Side-chain chemistry at the interface of a minibinder and a Clostridiaceae protein

A helical surface that mixes nonpolar side chains with acids and bases poses two problems at once: a binder must cover the greasy patches while leaving the nearby charges either paired or wet. The target here, a POU-specific domain-containing protein from Clostridiaceae, presents such a surface to a 91-residue minibinder with three helices.

Target sequence: MLKTFYDPAVEQKGIEKGIEKGIEKGRKEGLLQGLEKLLGIKFSDTSYMSRIKKIEDEDTLNSLFEDVIKSNSIEEFKEKLKQRKLN

Starting binder sequence: SKEEKEIREVIKNLIKTLELEAEIVEAHPDSEELKNKFKMYLYAYKLFLNALEKVFVKGGKDEDFDELQKKLDEKMKLEKEFKKAQIKALQ

A model of the two together, with the target as the first chain:
């Protein structure tokens, strides 16, 4: 299926599992904490976290997490952040 | 230390996302391809998280970041293959 949106059958199963929602919330928090740590260790610059913390989409946060690992400079990461925020 | 405890909590929470994926795989017990792709993805994901923990704990030497990027690339490849199999099995 080309659609990755809420399938009614999949959404129904997900809604019935409150524990799954708690795990998803924990992953989002883990991604944010991990992002902050990586930026500090790799670039000594966590200033973008104020913008990143406003992002609600977990897939976007996961992509940024991967972007920090792949970026060779804070400027490269900044450009990726700007591009994803606009999308 | 307190910082090391926080880092391990981050890694522990990231591992918990695999529990959701395992439940989806179990919902389709007759799909051997889905199970095999998940096993491959799970192994690569564990290796990626181990590499990430080394960076967090040791403060990130160049070789540790190189290993992290390599493990991330393999994890992303197998994740894509697992997601593709997941979509086919659930349709």

All structures are modelled, and every statement about binding is a prediction drawn from them, not a measurement. Each variant is made from and compared with the reference, meaning the best design so far. Mutations always belong to the binder, and target residues are identified as such.

The first variant combines Phe48Trp, Leu68Ile and Lys75Glu. In the starting design, Phe48 on helix 2 rests against target Phe65 and Ile69, while on helix 3 Leu68 touches target Ile69 and Lys75 forms a salt bridge with target Glu66. The combination is predicted to impair binding severely. No reliable bound arrangement emerges; a larger ring, altered branching and a reversed charge could each contribute.

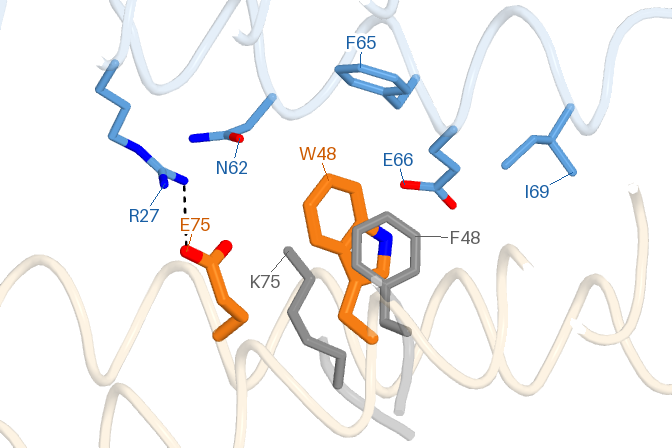
Phe48Trp and Lys75Glu are shown near target Phe65, Glu66 and Ile69, with old side chains in gray, new ones in orange and target residues in blue. Here and below, any dashes link polar atoms that lie close in one sampled model; some don't hold up in repeat predictions, and the text doesn't count them.

Leu68Met alone changes one of the side chains lying against target Ile69. It is predicted to be highly damaging, and the binder cannot be placed with confidence. Leucine's compact, forked shape may fit here better than a flexible, unbranched chain.

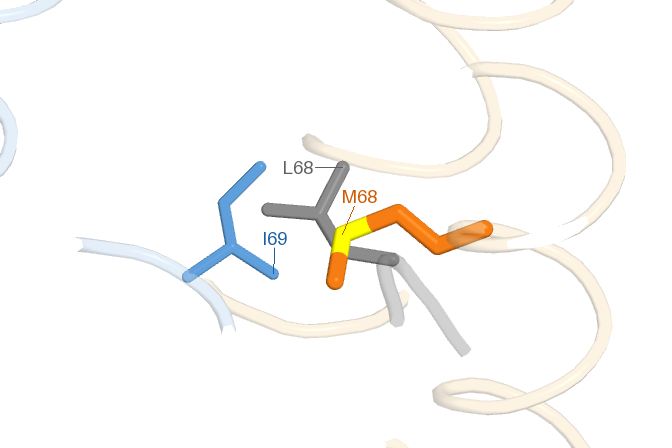
Leu68Met is shown beside target Ile69.

The next variant carries Glu23Phe, Phe65Tyr and Lys75Leu. Glu23 on helix 1 has no consistent partner, binder Phe65 on helix 3 lies against target Ile41 and Lys42, and Lys75 pairs with target Glu66. Predicted binding falls sharply. With no dependable model of the complex, the loss cannot be traced to any one contact.

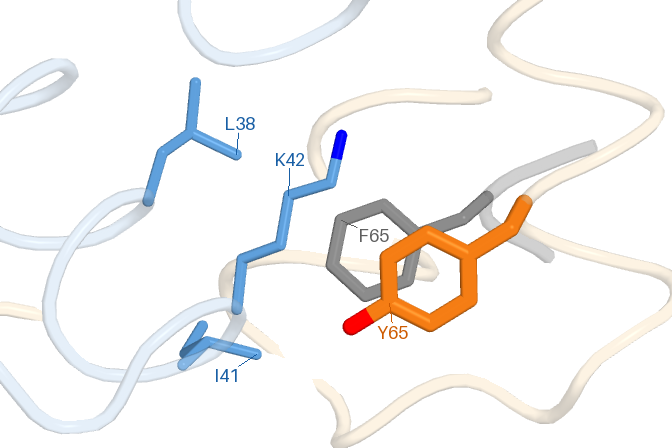
Phe65Tyr, overlaid on the earlier design's pose, is shown with target Leu38, Ile41 and Lys42.

Glu23Met with Phe65Tyr again alters the unpartnered glutamate and the ring beside target Ile41 and Lys42, this time leaving Lys75 intact. The pair is predicted to impair binding, and the geometry is uncertain. Tyrosine's hydroxyl may be costly to bury, although its effect is not isolated.

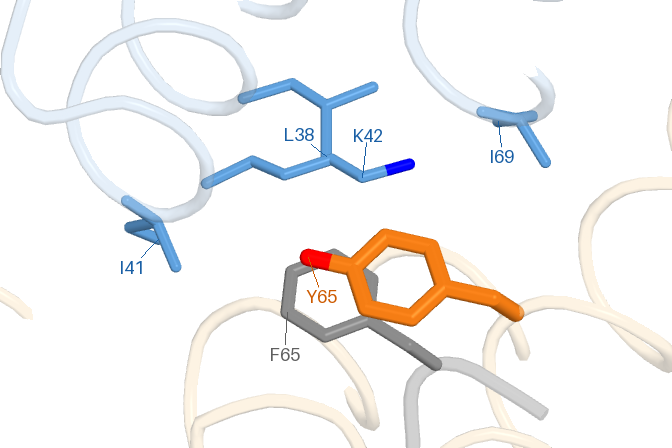
Phe65Tyr is shown among target Leu38, Ile41, Lys42 and Ile69.

Phe48Leu replaces the ring that meets target Phe65 and Ile69 with a smaller aliphatic group. This is predicted to be damaging. No clear pose results, but leucine plausibly covers less of this nonpolar patch and gives up the aromatic pairing.

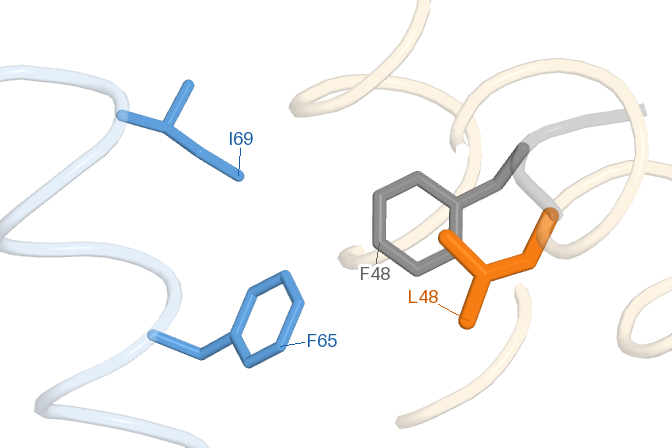
Phe48Leu is shown with target Phe65 and Ile69.

On helix 1, Thr17Glu puts an acid where threonine lies against target Arg27. The mutation is predicted to impair binding and leaves the binder's placement unresolved. A nearby arginine does not guarantee a salt bridge, and the site may have room only for a short side chain.

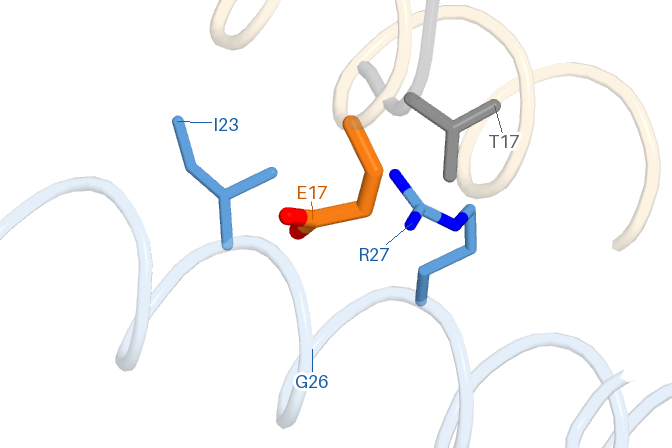
Thr17Glu is shown near target Ile23, Gly26 and Arg27.

Leu52Met and Glu79Ser change a helix 2 leucine touching target Leu38 and Phe65 and a helix 3 acid close to the like charge of target Glu66. Together they are predicted to be damaging. Met52 keeps only the contact with target Phe65, and Ser79 has no regular partner. Elsewhere Glu21, Ile24 and Gln69 reach target Ile23, Ile19 and Glu66, respectively, but poorer packing at position 52 may outweigh these additions.

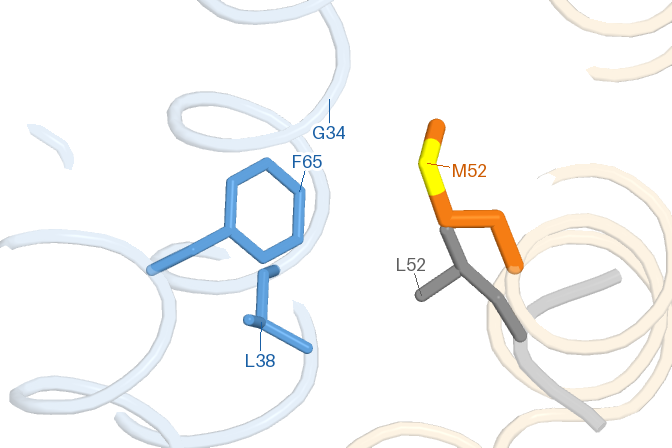
Leu52Met is shown with target Gly34, Leu38 and Phe65.

Val55Ile and Phe65Ile affect a shared patch, where Val55 grazes target Leu38 and Ile41 and binder Phe65 covers target Ile41 and Lys42. Weaker binding is predicted, with no trustworthy pose. Isoleucine may lack the ring's reach at position 65, or it may crowd position 55.

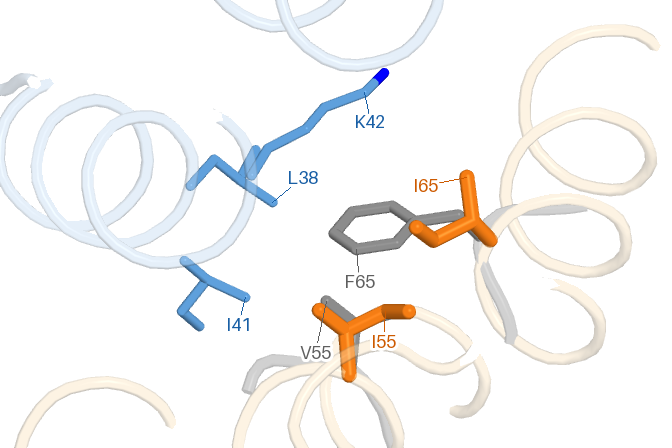
Val55Ile and Phe65Ile, overlaid on the earlier design's pose, are shown with target Leu38, Ile41 and Lys42.

Val10Ile and Asp73Glu each add one carbon, the first to a helix 1 residue against target Gly30 and Gln33, the second to a helix 3 acid paired with target Lys70. The variant is predicted to improve binding and replaces the starting design as the reference. Ile10 retains the contact with target Gln33, while Glu73 loses its salt bridge and approaches target Glu66. These local changes do not explain the gain. It may arise elsewhere, since Glu3 now forms a salt bridge with target Lys37, Ile24 meets target Ile19, and Met76 meets target Asn62.

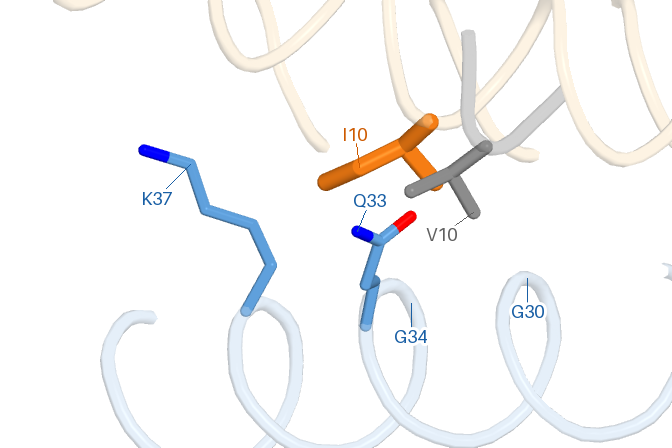
Val10Ile is shown near target Gly30, Gln33, Gly34 and Lys37.

Glu21Asp is tried with Gln69Met. In the reference, Glu21 on helix 1 touches target Ile23 and forms a salt bridge with target Arg27, while Gln69 on helix 3 lies against target Ile69 and Lys70. A large loss of binding is predicted, and the complex is poorly defined. The shorter aspartate may fail to reach the arginine, though methionine could also be responsible.

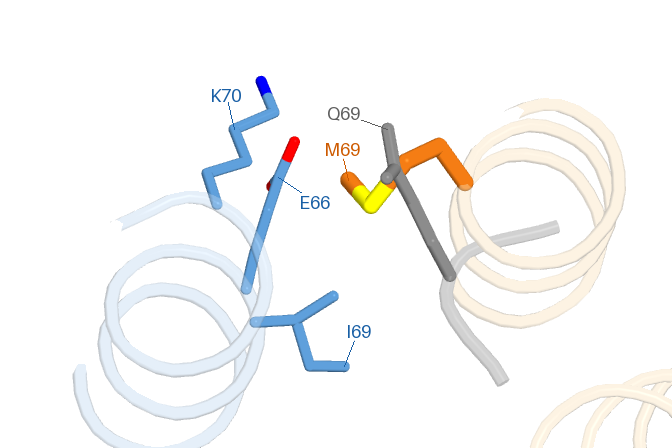
Gln69Met is shown with target Glu66, Ile69 and Lys70.

Lys75Asn shortens and neutralizes a side chain that now hydrogen bonds to target Asn62. It is predicted to impair binding. Asn75 makes no lasting contact, and Glu79 also loses a hydrogen bond to target Asn62. New contacts from Thr17 and Leu20 on helix 1 apparently do not compensate.

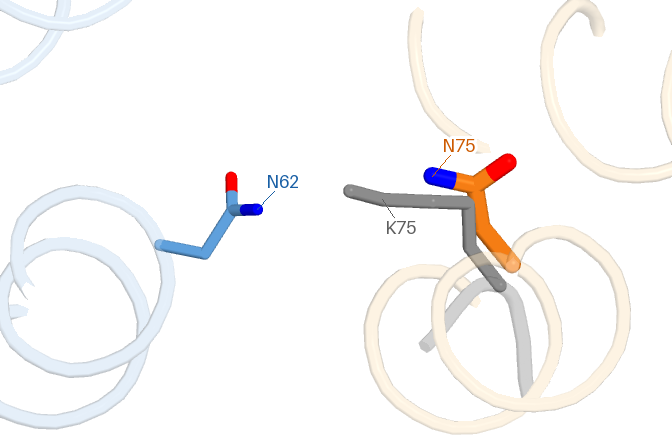
Lys75Asn is shown beside target Asn62.

Lys75Met removes the same hydrogen-bonding amine from beside target Asn62 but keeps a long side chain. This is predicted to be strongly advantageous, and Met75 joins the reference. Methionine only brushes target Asn62, yet Thr17 gains hydrogen bonds to target Arg27, including one through the backbone, and Leu18 settles against that arginine. Because asparagine also removes the charge, neutrality alone is an unlikely explanation. Methionine's length and nonpolar character may instead help seat the binder as a whole.

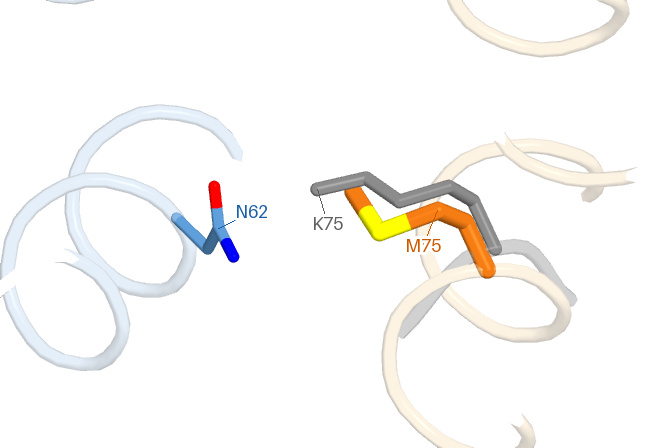
Lys75Met is shown beside target Asn62.

Leu20Trp and His28Lys alter a helix 1 leucine resting on target Ile23 and a loop histidine hydrogen bonded to target Glu16. The pair is predicted to impair binding greatly. No convincing pose is found; tryptophan may be too bulky, or lysine may not reproduce histidine's bonding geometry.

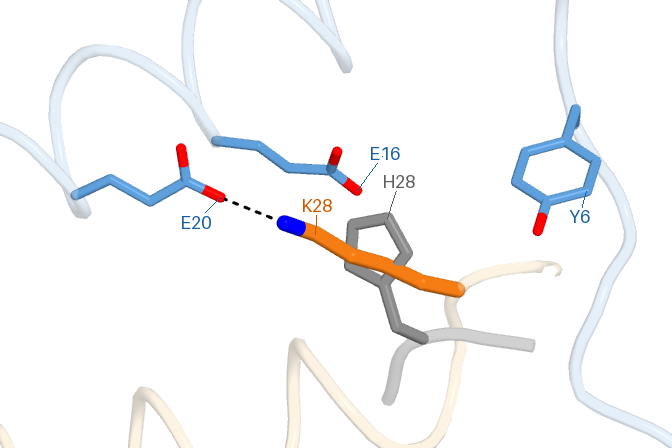
His28Lys is shown with target Tyr6, Glu16 and Glu20.

Another variant joins Leu18Met, Phe65Tyr and Lys83Phe. Leu18 touches target Arg27, binder Phe65 now contacts target Leu38, Lys42 and Ile69, and Lys83 forms a salt bridge with target Asp59. These mutations are predicted to be very damaging, leaving no well-defined complex. Every variant containing Tyr65 fares poorly, which casts suspicion on the hydroxyl, but each also carries other mutations.

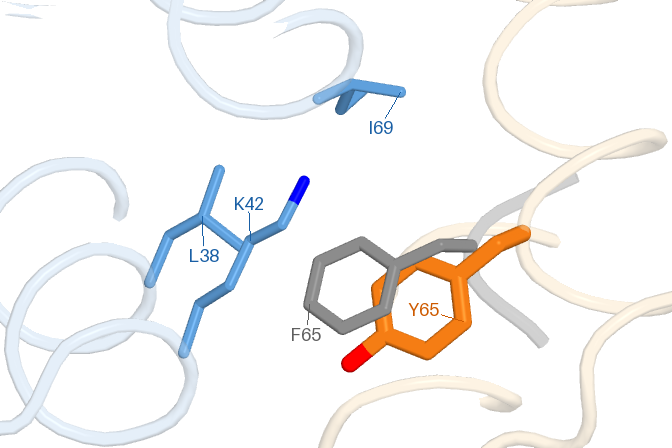
Phe65Tyr is shown with target Leu38, Lys42 and Ile69.

Phe56Leu trims a helix 2 side chain that spans target Gly34, Lys37, Leu38 and Ile41. It is predicted to be tolerated, with binding about unchanged, so the reference stands. Leu56 keeps these partners except the glycine, and Ile10 gains contact with target Lys37. Nonpolar packing without a ring appears sufficient here.

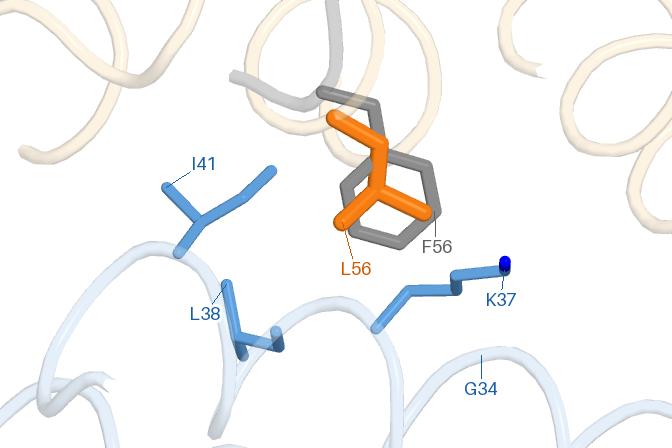
Phe56Leu is shown with target Gly34, Lys37, Leu38 and Ile41.

Phe56Leu then recurs on that patch alongside Gln69Leu and Glu79Arg. Gln69 touches target Ile69 and Lys70, while Glu79 hydrogen bonds to target Asn62 but sits near the acidic target Glu58 and Asp59. The set is predicted to improve binding, and all three mutations enter the reference. Leu56 contacts target Lys37 and Leu38, Leu69 keeps glutamine's partners, and Arg79 forms salt bridges with both acids despite lying near target Arg27. Glu73 also pairs with target Lys70, while Lys83 loses its bridge to target Asp59. Turning repulsion into attraction is a plausible cause, but it cannot be separated from the more nonpolar contact at position 69.

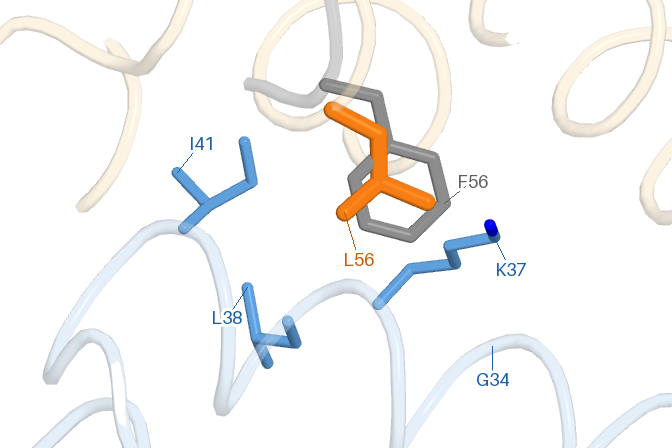
Phe56Leu is shown in this combined variant with target Gly34, Lys37, Leu38 and Ile41.

Leu20Arg, Leu56Met and Arg79Lys change the leucine on target Ile23, the leucine on target Lys37 and Leu38, and the arginine bridging target Glu58 and Asp59. Binding is predicted to suffer heavily. Arg20 still touches target Ile23, Met56 exchanges target Leu38 for Ile41, and Lys79 keeps the salt bridges but no longer lies against target Glu58. Leu14 and Leu18 both lose contact with target Arg27. That loss, or placing a charge against isoleucine, may outweigh new contacts with target Gln33 and Leu38.

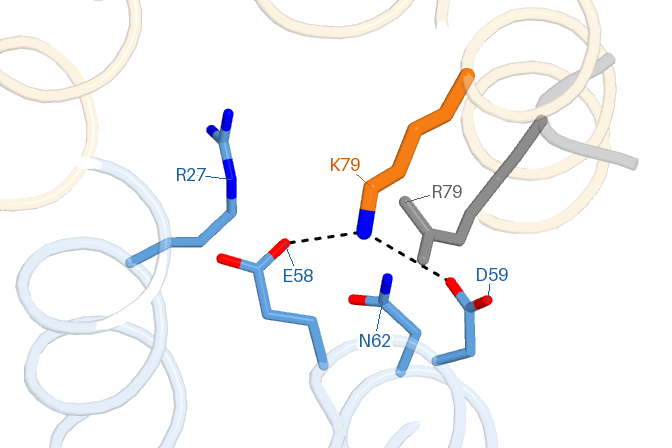
Arg79Lys is shown with target Arg27, Glu58, Asp59 and Asn62.

Leu14Phe enlarges a helix 1 residue nestled against target Arg27, Gly30 and Leu31. The mutation is predicted to be damaging. Phe14 keeps the latter two partners, but target Arg27 loses its packing with positions 14 and 18 and a hydrogen bond from Thr17. Although other contacts form along helix 1, the ring probably disturbs the fit around the arginine.

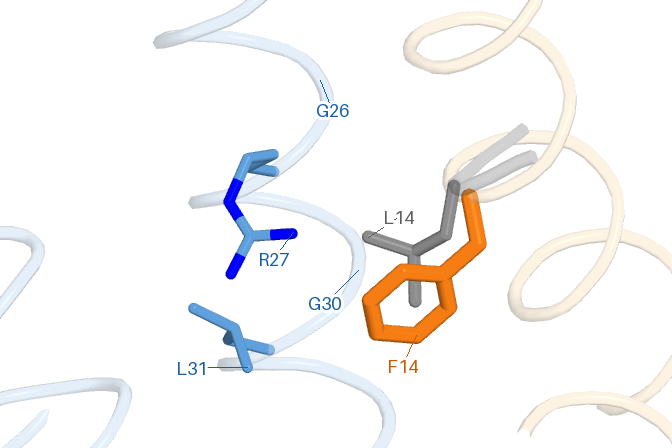
Leu14Phe is shown with target Gly26, Arg27, Gly30 and Leu31.

The best design overall carries Val10Ile, Phe56Leu, Gln69Leu, Asp73Glu, Lys75Met and Glu79Arg. It is predicted to bind far better than the starting design, and its interface is modelled with confidence.

Final binder sequence: SKEEKEIREIIKNLIKTLELEAEIVEAHPDSEELKNKFKMYLYAYKLFLNALEKVLVKGGKDEDFDELLKKLEEMMKLRKEFKKAQIKALQ

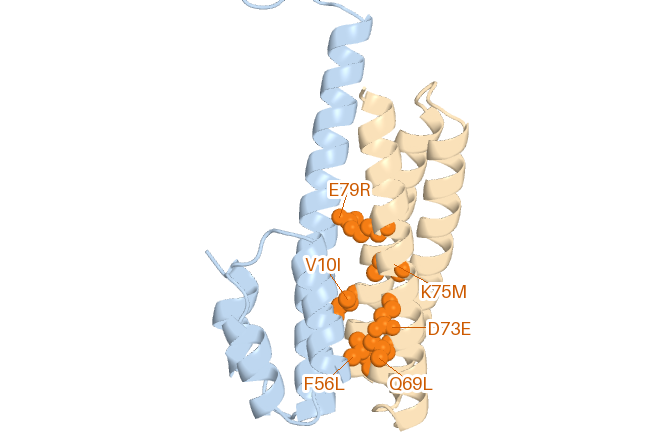
The final complex is shown with the target in pale blue, the binder in pale orange and the side chains that differ from the start as orange spheres.

The predictions favor a binder that fits closely around target Arg27, with leucines at positions 14 and 18, a short hydrogen-bonding Thr17 and a salt bridge from Glu21, while Leu20 covers target Ile23. They also favor a nonpolar face of Phe48, Leu52, Phe65 and Leu68 over target Leu38, Phe65 and Ile69. Position 56 accepts leucine or phenylalanine, and methionine is the preferred residue among those tried at 75, although it makes little direct contact. Around these patches, the best model sets acids against target Lys37 and Lys70 and an arginine against target Glu58 and Asp59.

Single mutations argue against a ring at binder position 14, glutamate at 17, leucine at 48, methionine at 68 and asparagine at 75. Tyrosine at 65 and bulky or charged residues at 20 are also disfavored, though only on the evidence of combinations. Overall, the predictions favor preserving the shapes of the central packing residues and adjusting charge and polarity around them.